# Shaping a minibinder against CutA

The target is the bacterial divalent-cation tolerance protein CutA: MGNKAGYILVYTTVAKRSDAEKIAEFLDGKKLSACTQIVGPITSVCRWRGKLEKSKEWLCGIKTKIALYKNVEKVLKAIHPYELPEIVAIPIIKGSREYLEWMEGEI

The starting design is an 87-residue minibinder: GEEEERRRRLREALARIAAAVRRKARERGLDLNDPEALAALFREALDEAIARGPPVSPEDLRNYVMFAFADYLPDPERRAEFFRRAQ

This is the structural model for those sequences.
Amino acid sequence: MGNKAGYILVYTTVAKRSDAEKIAEFLDGKKLSACTQIVGPITSVCRWRGKLEKSKEWLCGIKTKIALYKNVEKVLKAIHPYELPEIVAIPIIKGSREYLEWMEGEI
Amino acid sequence: GEEEERRRRLREALARIAAAVRRKARERGLDLNDPEALAALFREALDEAIARGPPVSPEDLRNYVMFAFADYLPDPERRAEFFRRAQ
């Protein structure tokens, strides 16, 4: 069974912009992210412990490669302010050649 | 639960390491807002904590404390320099 090389976008969310910024900087320093984009404020509407909750958050979009996913997850679990953080990966199915080459060089 | 207990141990270890770093900075006249000085003291205090029996994995402790210590630095450039030096 072959391992596919590829790039991914990993999502995580935090309650404070400053935490999103620190996460982005930390992952850059570890060469685990080519680029982390911070989007916010966003409204998160989720059912939590039987109640519909609405909260303001900041979304981190972490561009990296599949081979680094486990490292990214481990680091996020260690530093993330939430006890149960959202950490999910979405495949980058296609990207421009030059951009993907740039990503590879940065991680 | 187990995750809550792990985070409590991390917070307690952070408090001890931060106290050690502040003490070392005072004794040596070092500025914790200087990323080179902060990284050197961080590594020294972390190594001492690991040697005494870390309450969690050394890797998790390193990442947690390094991330928290970024709060000593007021701007992204100094924080980035600290993260590079502290690796």

The site on CutA is mostly helical. The target's I23, F26, V75, A78 and I79 form a nonpolar patch, bordered by its charged D19, K22, E25, D28, K30 and K74, with its E83 in a nearby loop. The binder lays helix 3 across the patch, while helix 1 reaches the loop and helix 4 meets target E25.

All structures and outcomes here are computed, so each change in binding is a prediction rather than a measurement. Each variant is made from the best design so far, called the baseline, and compared with it. Residues belong to the binder unless marked as the target's.

## Helix 3 and its surroundings

What does L14A/Y64K do to the starting design? Predicted binding is improved, and this variant becomes the baseline. Position 14, in helix 1, has no lasting contact with CutA in either form, and position 64, in helix 3, only grazes target A78 and I79.

Elsewhere, R7 gains a salt bridge to target E83, A70 and the backbone of F67 engage target K22, and Q87 loses its hydrogen bond to target K30. The binder may sit a little differently, but neither mutation can be credited alone.

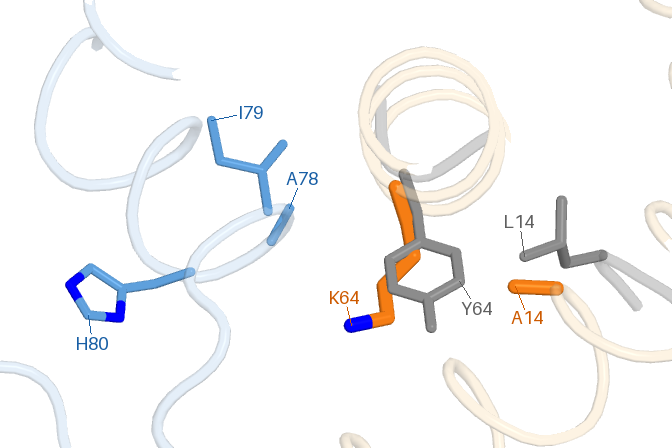
L14A/Y64K near target A78, I79 and H80, with old side chains gray, new ones orange and target residues blue. Each close-up shows one of several predicted models, with close polar atoms joined by dashes; the text counts only contacts that most of the models share.

How does D60T/F67N, in helix 3, fare? Predicted affinity falls sharply. In the baseline, D60 forms a salt bridge with target K74, and the F67 ring nestles among target K22, I23, F26 and I79. The variant cannot be placed reliably on CutA, so its contacts are unknown. Losing a charge pair and a large nonpolar surface together is a plausible cause.

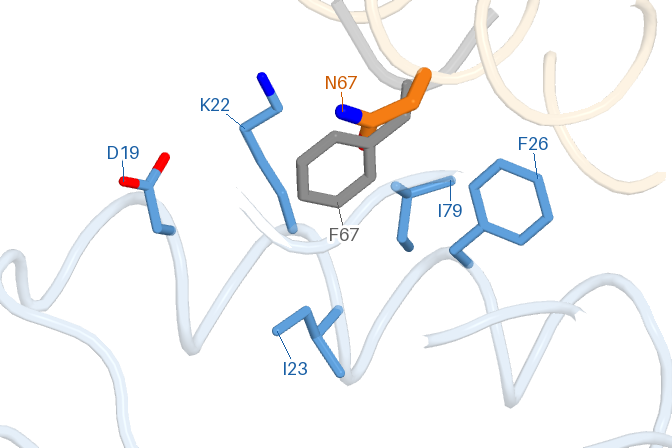
F67N with target D19, K22, I23, F26 and I79.

What if M66F/F83L adds a ring to helix 3 and takes one from helix 4? Predicted binding is greatly reduced. Position 66 keeps its contact with target F26, while position 83 shifts from target E25 and F26 to target F26 and G29. The salt bridge from R7 to target E83 also goes. Leucine may cover this surface less well, or the rigid F66 may fit less easily than methionine.

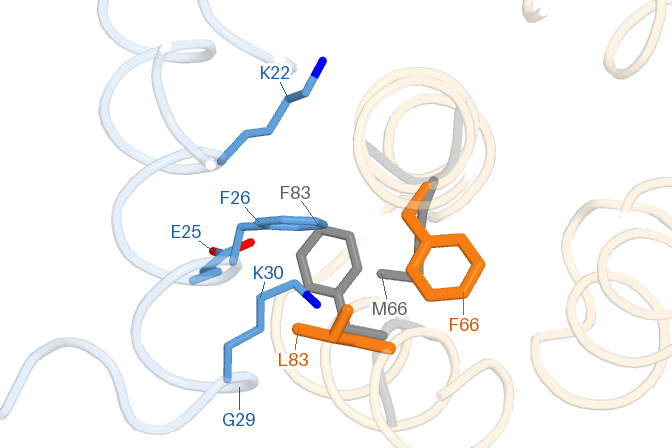
M66F/F83L with target K22, E25, F26, G29 and K30.

Does E59M, early in helix 3, make a difference? It is predicted to diminish binding. Glutamate lies against target K74, whereas methionine hardly reaches it, and R7 again loses its salt bridge. A negative charge near that lysine probably helps even without a direct salt bridge.

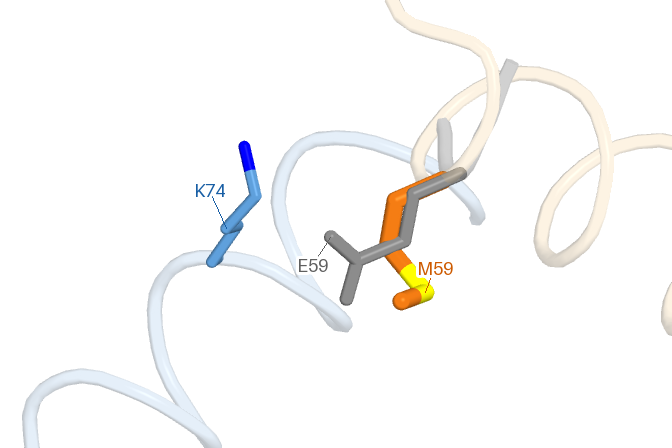
E59M beside target K74.

What about R28H, in helix 1? Predicted binding is essentially unchanged, and the baseline stays. Neither side chain holds a contact with CutA, which may explain the tolerance, although R7 and A70 lose some packing against the target.

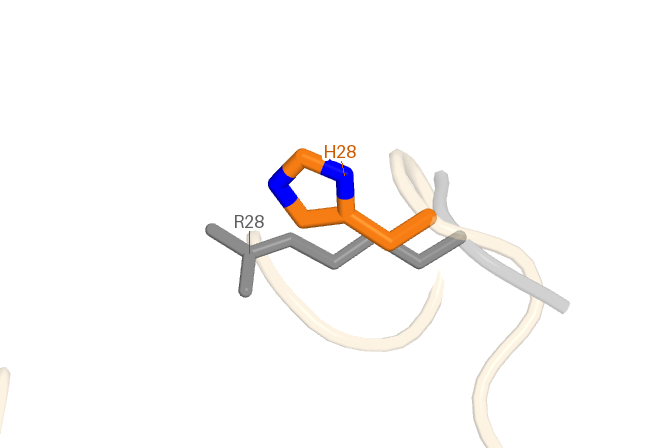
R28H, with no target residue close enough to be drawn.

Back in helix 3, what comes of K64D/F67Y? Predicted affinity drops steeply, and the model finds no dependable bound arrangement. K64 only skims target A78 and I79, but F67 sits in the nonpolar patch, where a tyrosine hydroxyl could be costly to bury. The charge reversal at 64 may contribute too.

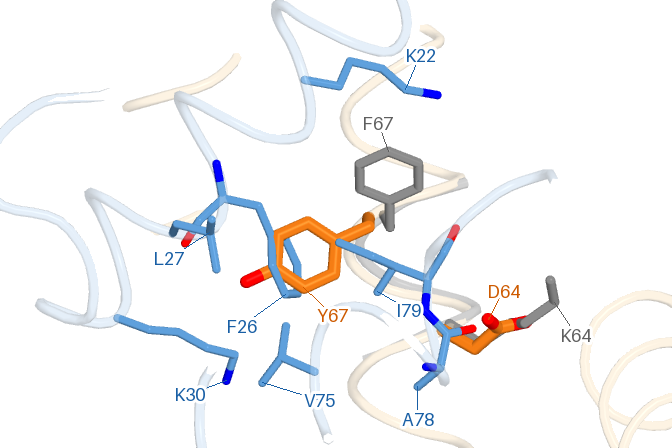
K64D/F67Y laid onto the earlier design's pose, with target K22, F26, L27, K30, V75, A78 and I79.

## The edges of the site

How does the design respond to A68Q/P76N? Predicted binding is reduced. Before and after, position 68 in helix 3 just brushes target K22, and position 76 in helix 4 just brushes target E25. The contacts do not explain the result, though proline may help shape the start of its helix.

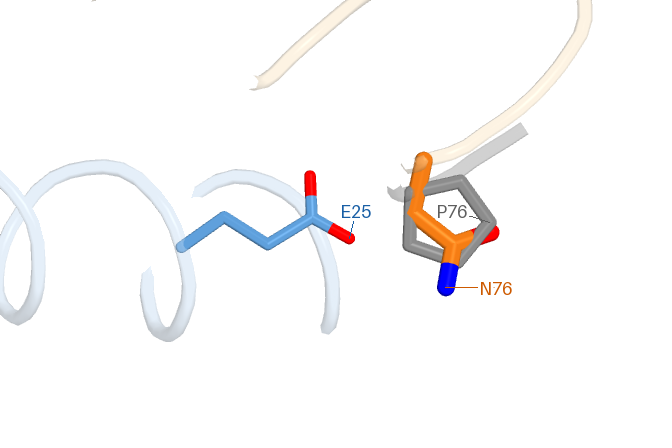
P76N beside target E25.

What happens with L10Y/Q87S, in helix 1 and at the chain's end? The pair is predicted to diminish binding severely. L10 lightly touches target A78, and tyrosine loses even that, while position 87 stays at the fringe of target G29 and K30. R7 and A70 also lose packing contacts. These changes seem small for such a drop, so the bulky tyrosine may be disturbing how helix 1 sits.

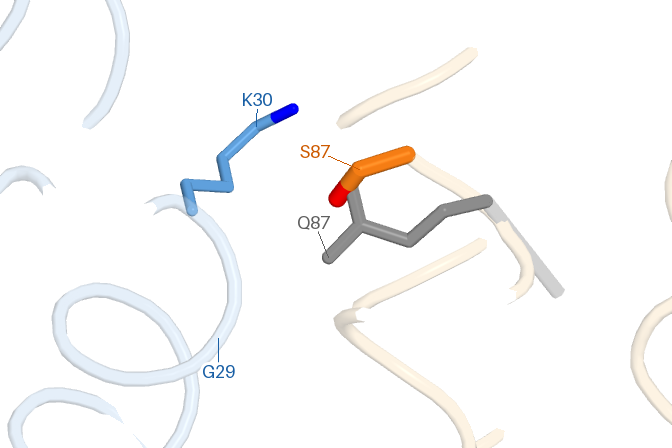
Q87S near target G29 and K30.

## Around target F26

Where does N63G, in helix 3, lead? Predicted affinity falls a long way, with no trustworthy placement of the binder. N63 rests against target F26 and hydrogen-bonds to target K30, suiting the boundary between nonpolar and charged surface. Glycine has no side chain for either job and also tends to destabilize helices, so both effects may count.

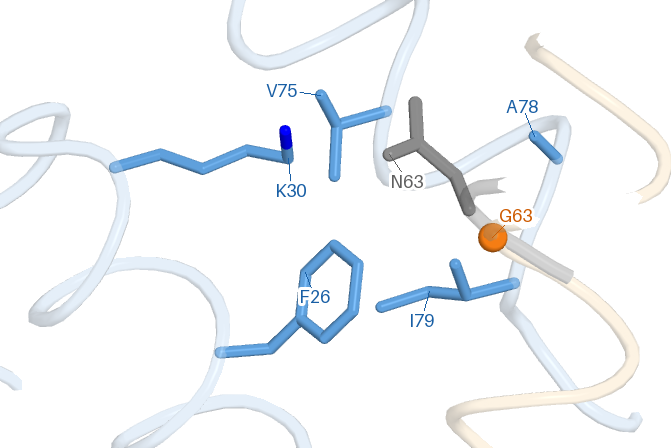
N63G with target F26, K30, V75, A78 and I79.

And A70V, two turns along the same helix? Predicted binding stays about level, so alanine is retained. A70 leans on target K22, whereas valine makes only glancing contact with target F26. Meanwhile R79 gains packing against target E25, and F83 trades that residue for target G29. These shifts may roughly cancel.

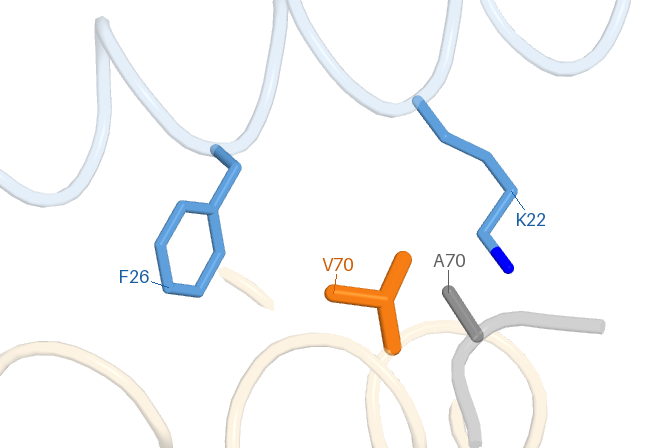
A70V with target K22 and F26.

What is the effect of N63E/F67V? Predicted binding is much reduced, and the variant's position on CutA is uncertain. Both original residues contact target F26. Glutamate could in principle pair with target K30, but it is longer than asparagine, and valine is probably too short to fill the ring's place. Either mutation could be responsible.

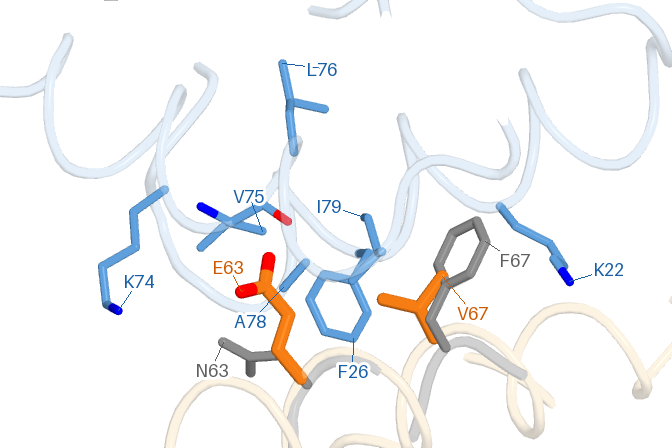
N63E/F67V laid onto the earlier design's pose, with target K22, F26, K74, V75, L76, A78 and I79.

## From target K74 to the E83 loop

How does R7Y/L10Y, in helix 1, compare with the baseline? Predicted affinity falls. Y7 still lies against target E83, but its hydrogen bond goes to the backbone of target P81 instead, and the salt bridge is gone. Y10 again makes no lasting contact. New packing between E4 and target E83 apparently does not compensate, though the lost charge cannot be separated from the change at 10.

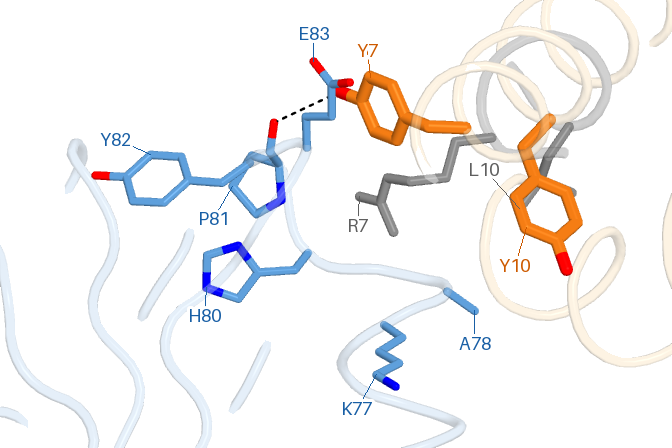
R7Y/L10Y with target K77, A78, H80, P81, Y82 and E83.

What does D60W do in helix 3? It is predicted to diminish binding greatly. Tryptophan keeps the contact with target A78 but cannot form aspartate's salt bridge to target K74. Some contacts with target K22 and E83 vanish as well. This single mutation suggests that a small acidic group suits the position better than added nonpolar bulk.

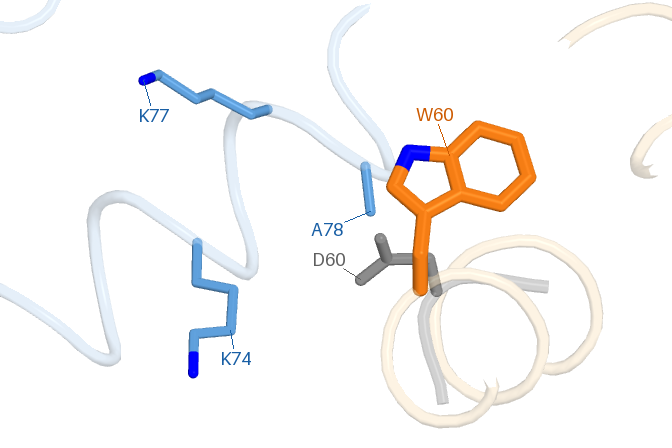
D60W with target K74, K77 and A78.

## Helix 2 and the side facing target K22 and E25

What follows from F42V, in helix 2? Predicted affinity rises, and the mutation joins L14A/Y64K in the baseline. Neither residue maintains contact with CutA, so the contacts offer no explanation. A smaller side chain might let the binder's helices settle differently against each other.

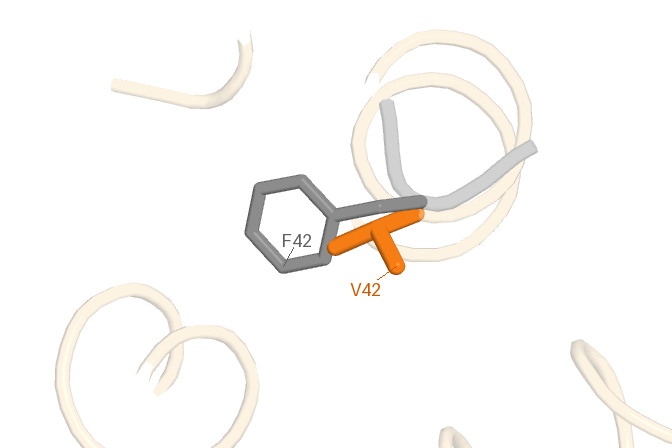
F42V, with no target residue near enough to be shown.

Suppose F67Y/F83Y adds a hydroxyl to each of these interface rings: what then? Predicted binding is sharply reduced. Y67 keeps the same packing partners, target K22, I23, F26 and I79, while Y83 exchanges target E25 for G29, as leucine does. A polar group in the nonpolar patch, a displaced ring at 83, or both may be costly. Keeping the same neighbors need not mean suiting them equally well.

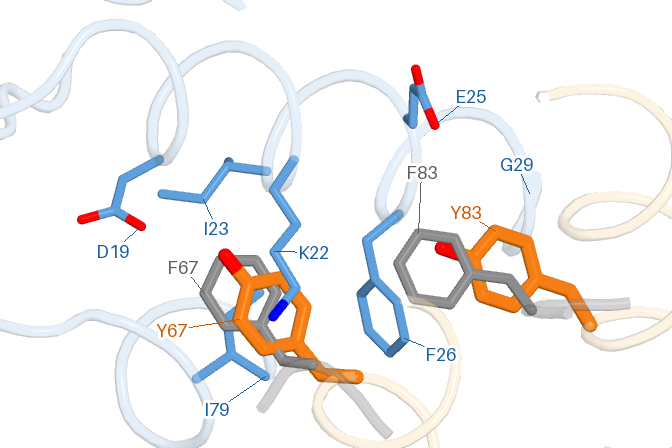
F67Y/F83Y with target D19, K22, I23, E25, F26, G29 and I79.

How does D71Y, late in helix 3, turn out? Predicted affinity falls heavily. Aspartate forms a salt bridge with target K22, despite lying near the like-charged target D19. Tyrosine instead lies against target K22 and E25, hydrogen-bonding to the former's backbone and to the latter, and R7 gains hydrogen bonds to the target backbone.

However, F67 loses its backbone hydrogen bond to target K22, and D60 its contact with target A78. The new contacts seem not to repay these losses and the missing charge pair.

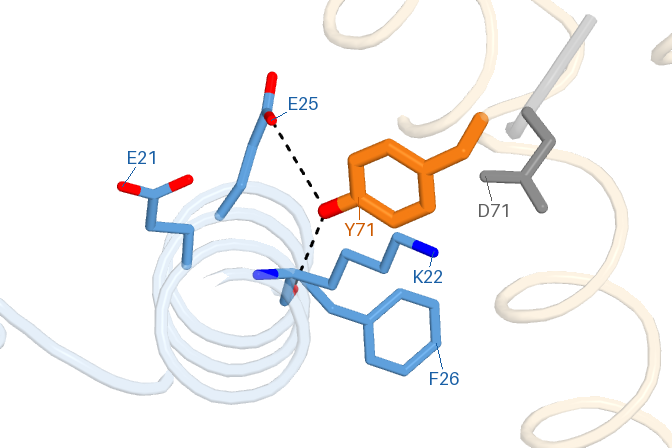
D71Y, the old binder laid onto the new pose, with target E21, K22, E25 and F26.

What does A80Q/F83W do in helix 4? It is predicted to boost binding, and both mutations enter the baseline. A80 has no lasting target contact, but glutamine hydrogen-bonds to target D28 and the backbone of target E25. Tryptophan preserves the contacts with target E25 and F26, and P76 now also rests against target E25. The added hydrogen bonds and the broader ring may both help, but their shares are unknown.

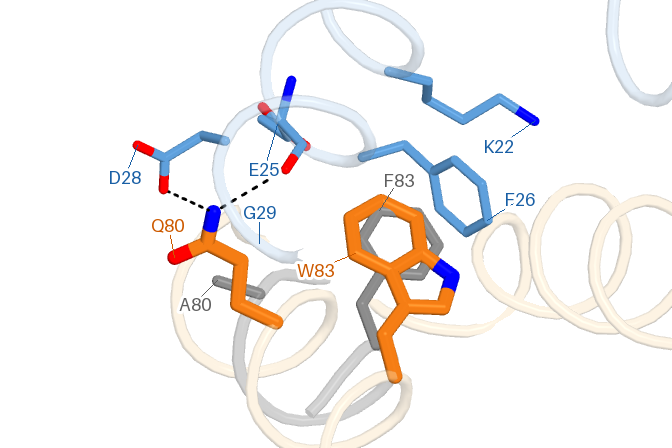
A80Q/F83W with target K22, E25, F26, D28 and G29.

And how does D60H/Q80M, in helices 3 and 4, fare? Predicted binding is greatly reduced, so the baseline stands. Histidine touches target K74 and A78 without the salt bridge, and methionine replaces glutamine's hydrogen bonds with a contact to target G29. M66 also leaves target F26. E59 picks up a salt bridge to target K74, which apparently cannot make up for these losses.

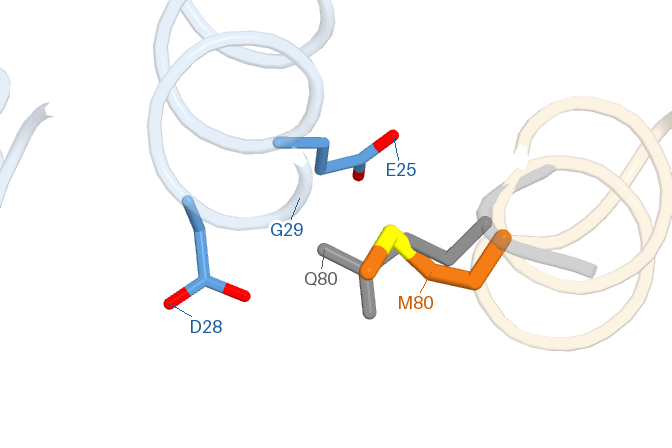
Q80M with target E25, D28 and G29.

## The whole interface

The best design carries L14A/F42V/Y64K/A80Q/F83W, with a confidently modelled interface and predicted binding far better than at the start.

Its sequence is: GEEEERRRRLREAAARIAAAVRRKARERGLDLNDPEALAALVREALDEAIARGPPVSPEDLRNKVMFAFADYLPDPERRQEFWRRAQ

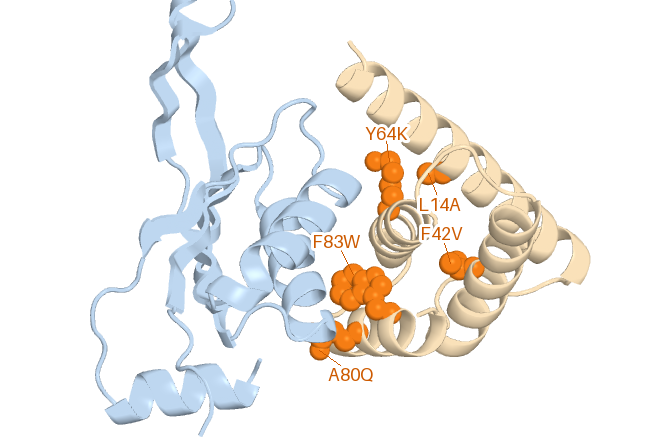
The final complex, with the target pale blue, the binder pale orange and side chains that differ from the start as orange spheres.

The predictions favor a nonpolar center built around target F26. Phenylalanine at 67 reaches across the patch, methionine at 66 lies alongside, and tryptophan or phenylalanine at 83 covers target E25 and F26. Asparagine at 63 links this center to target K30.

Around it, they favor complementary charges and hydrogen bonds: aspartates at 60 and 71 for target K74 and K22, glutamate at 59 near target K74, and arginines at 7 and 79 for target E83 and E25, although R79 is never varied. Glutamine at 80, introduced together with W83, reaches target D28. Away from the main contacts, they favor valine at 42 and the A14/K64 pair, for less clear reasons.

The predictions argue most directly against trading the salt bridges at 60 and 71 for aromatic bulk, and against glycine at 63. With less certainty, because these mutations come only in pairs, they also disfavor smaller or more polar residues at 67, leucine or tyrosine at 83, and tyrosine at 10.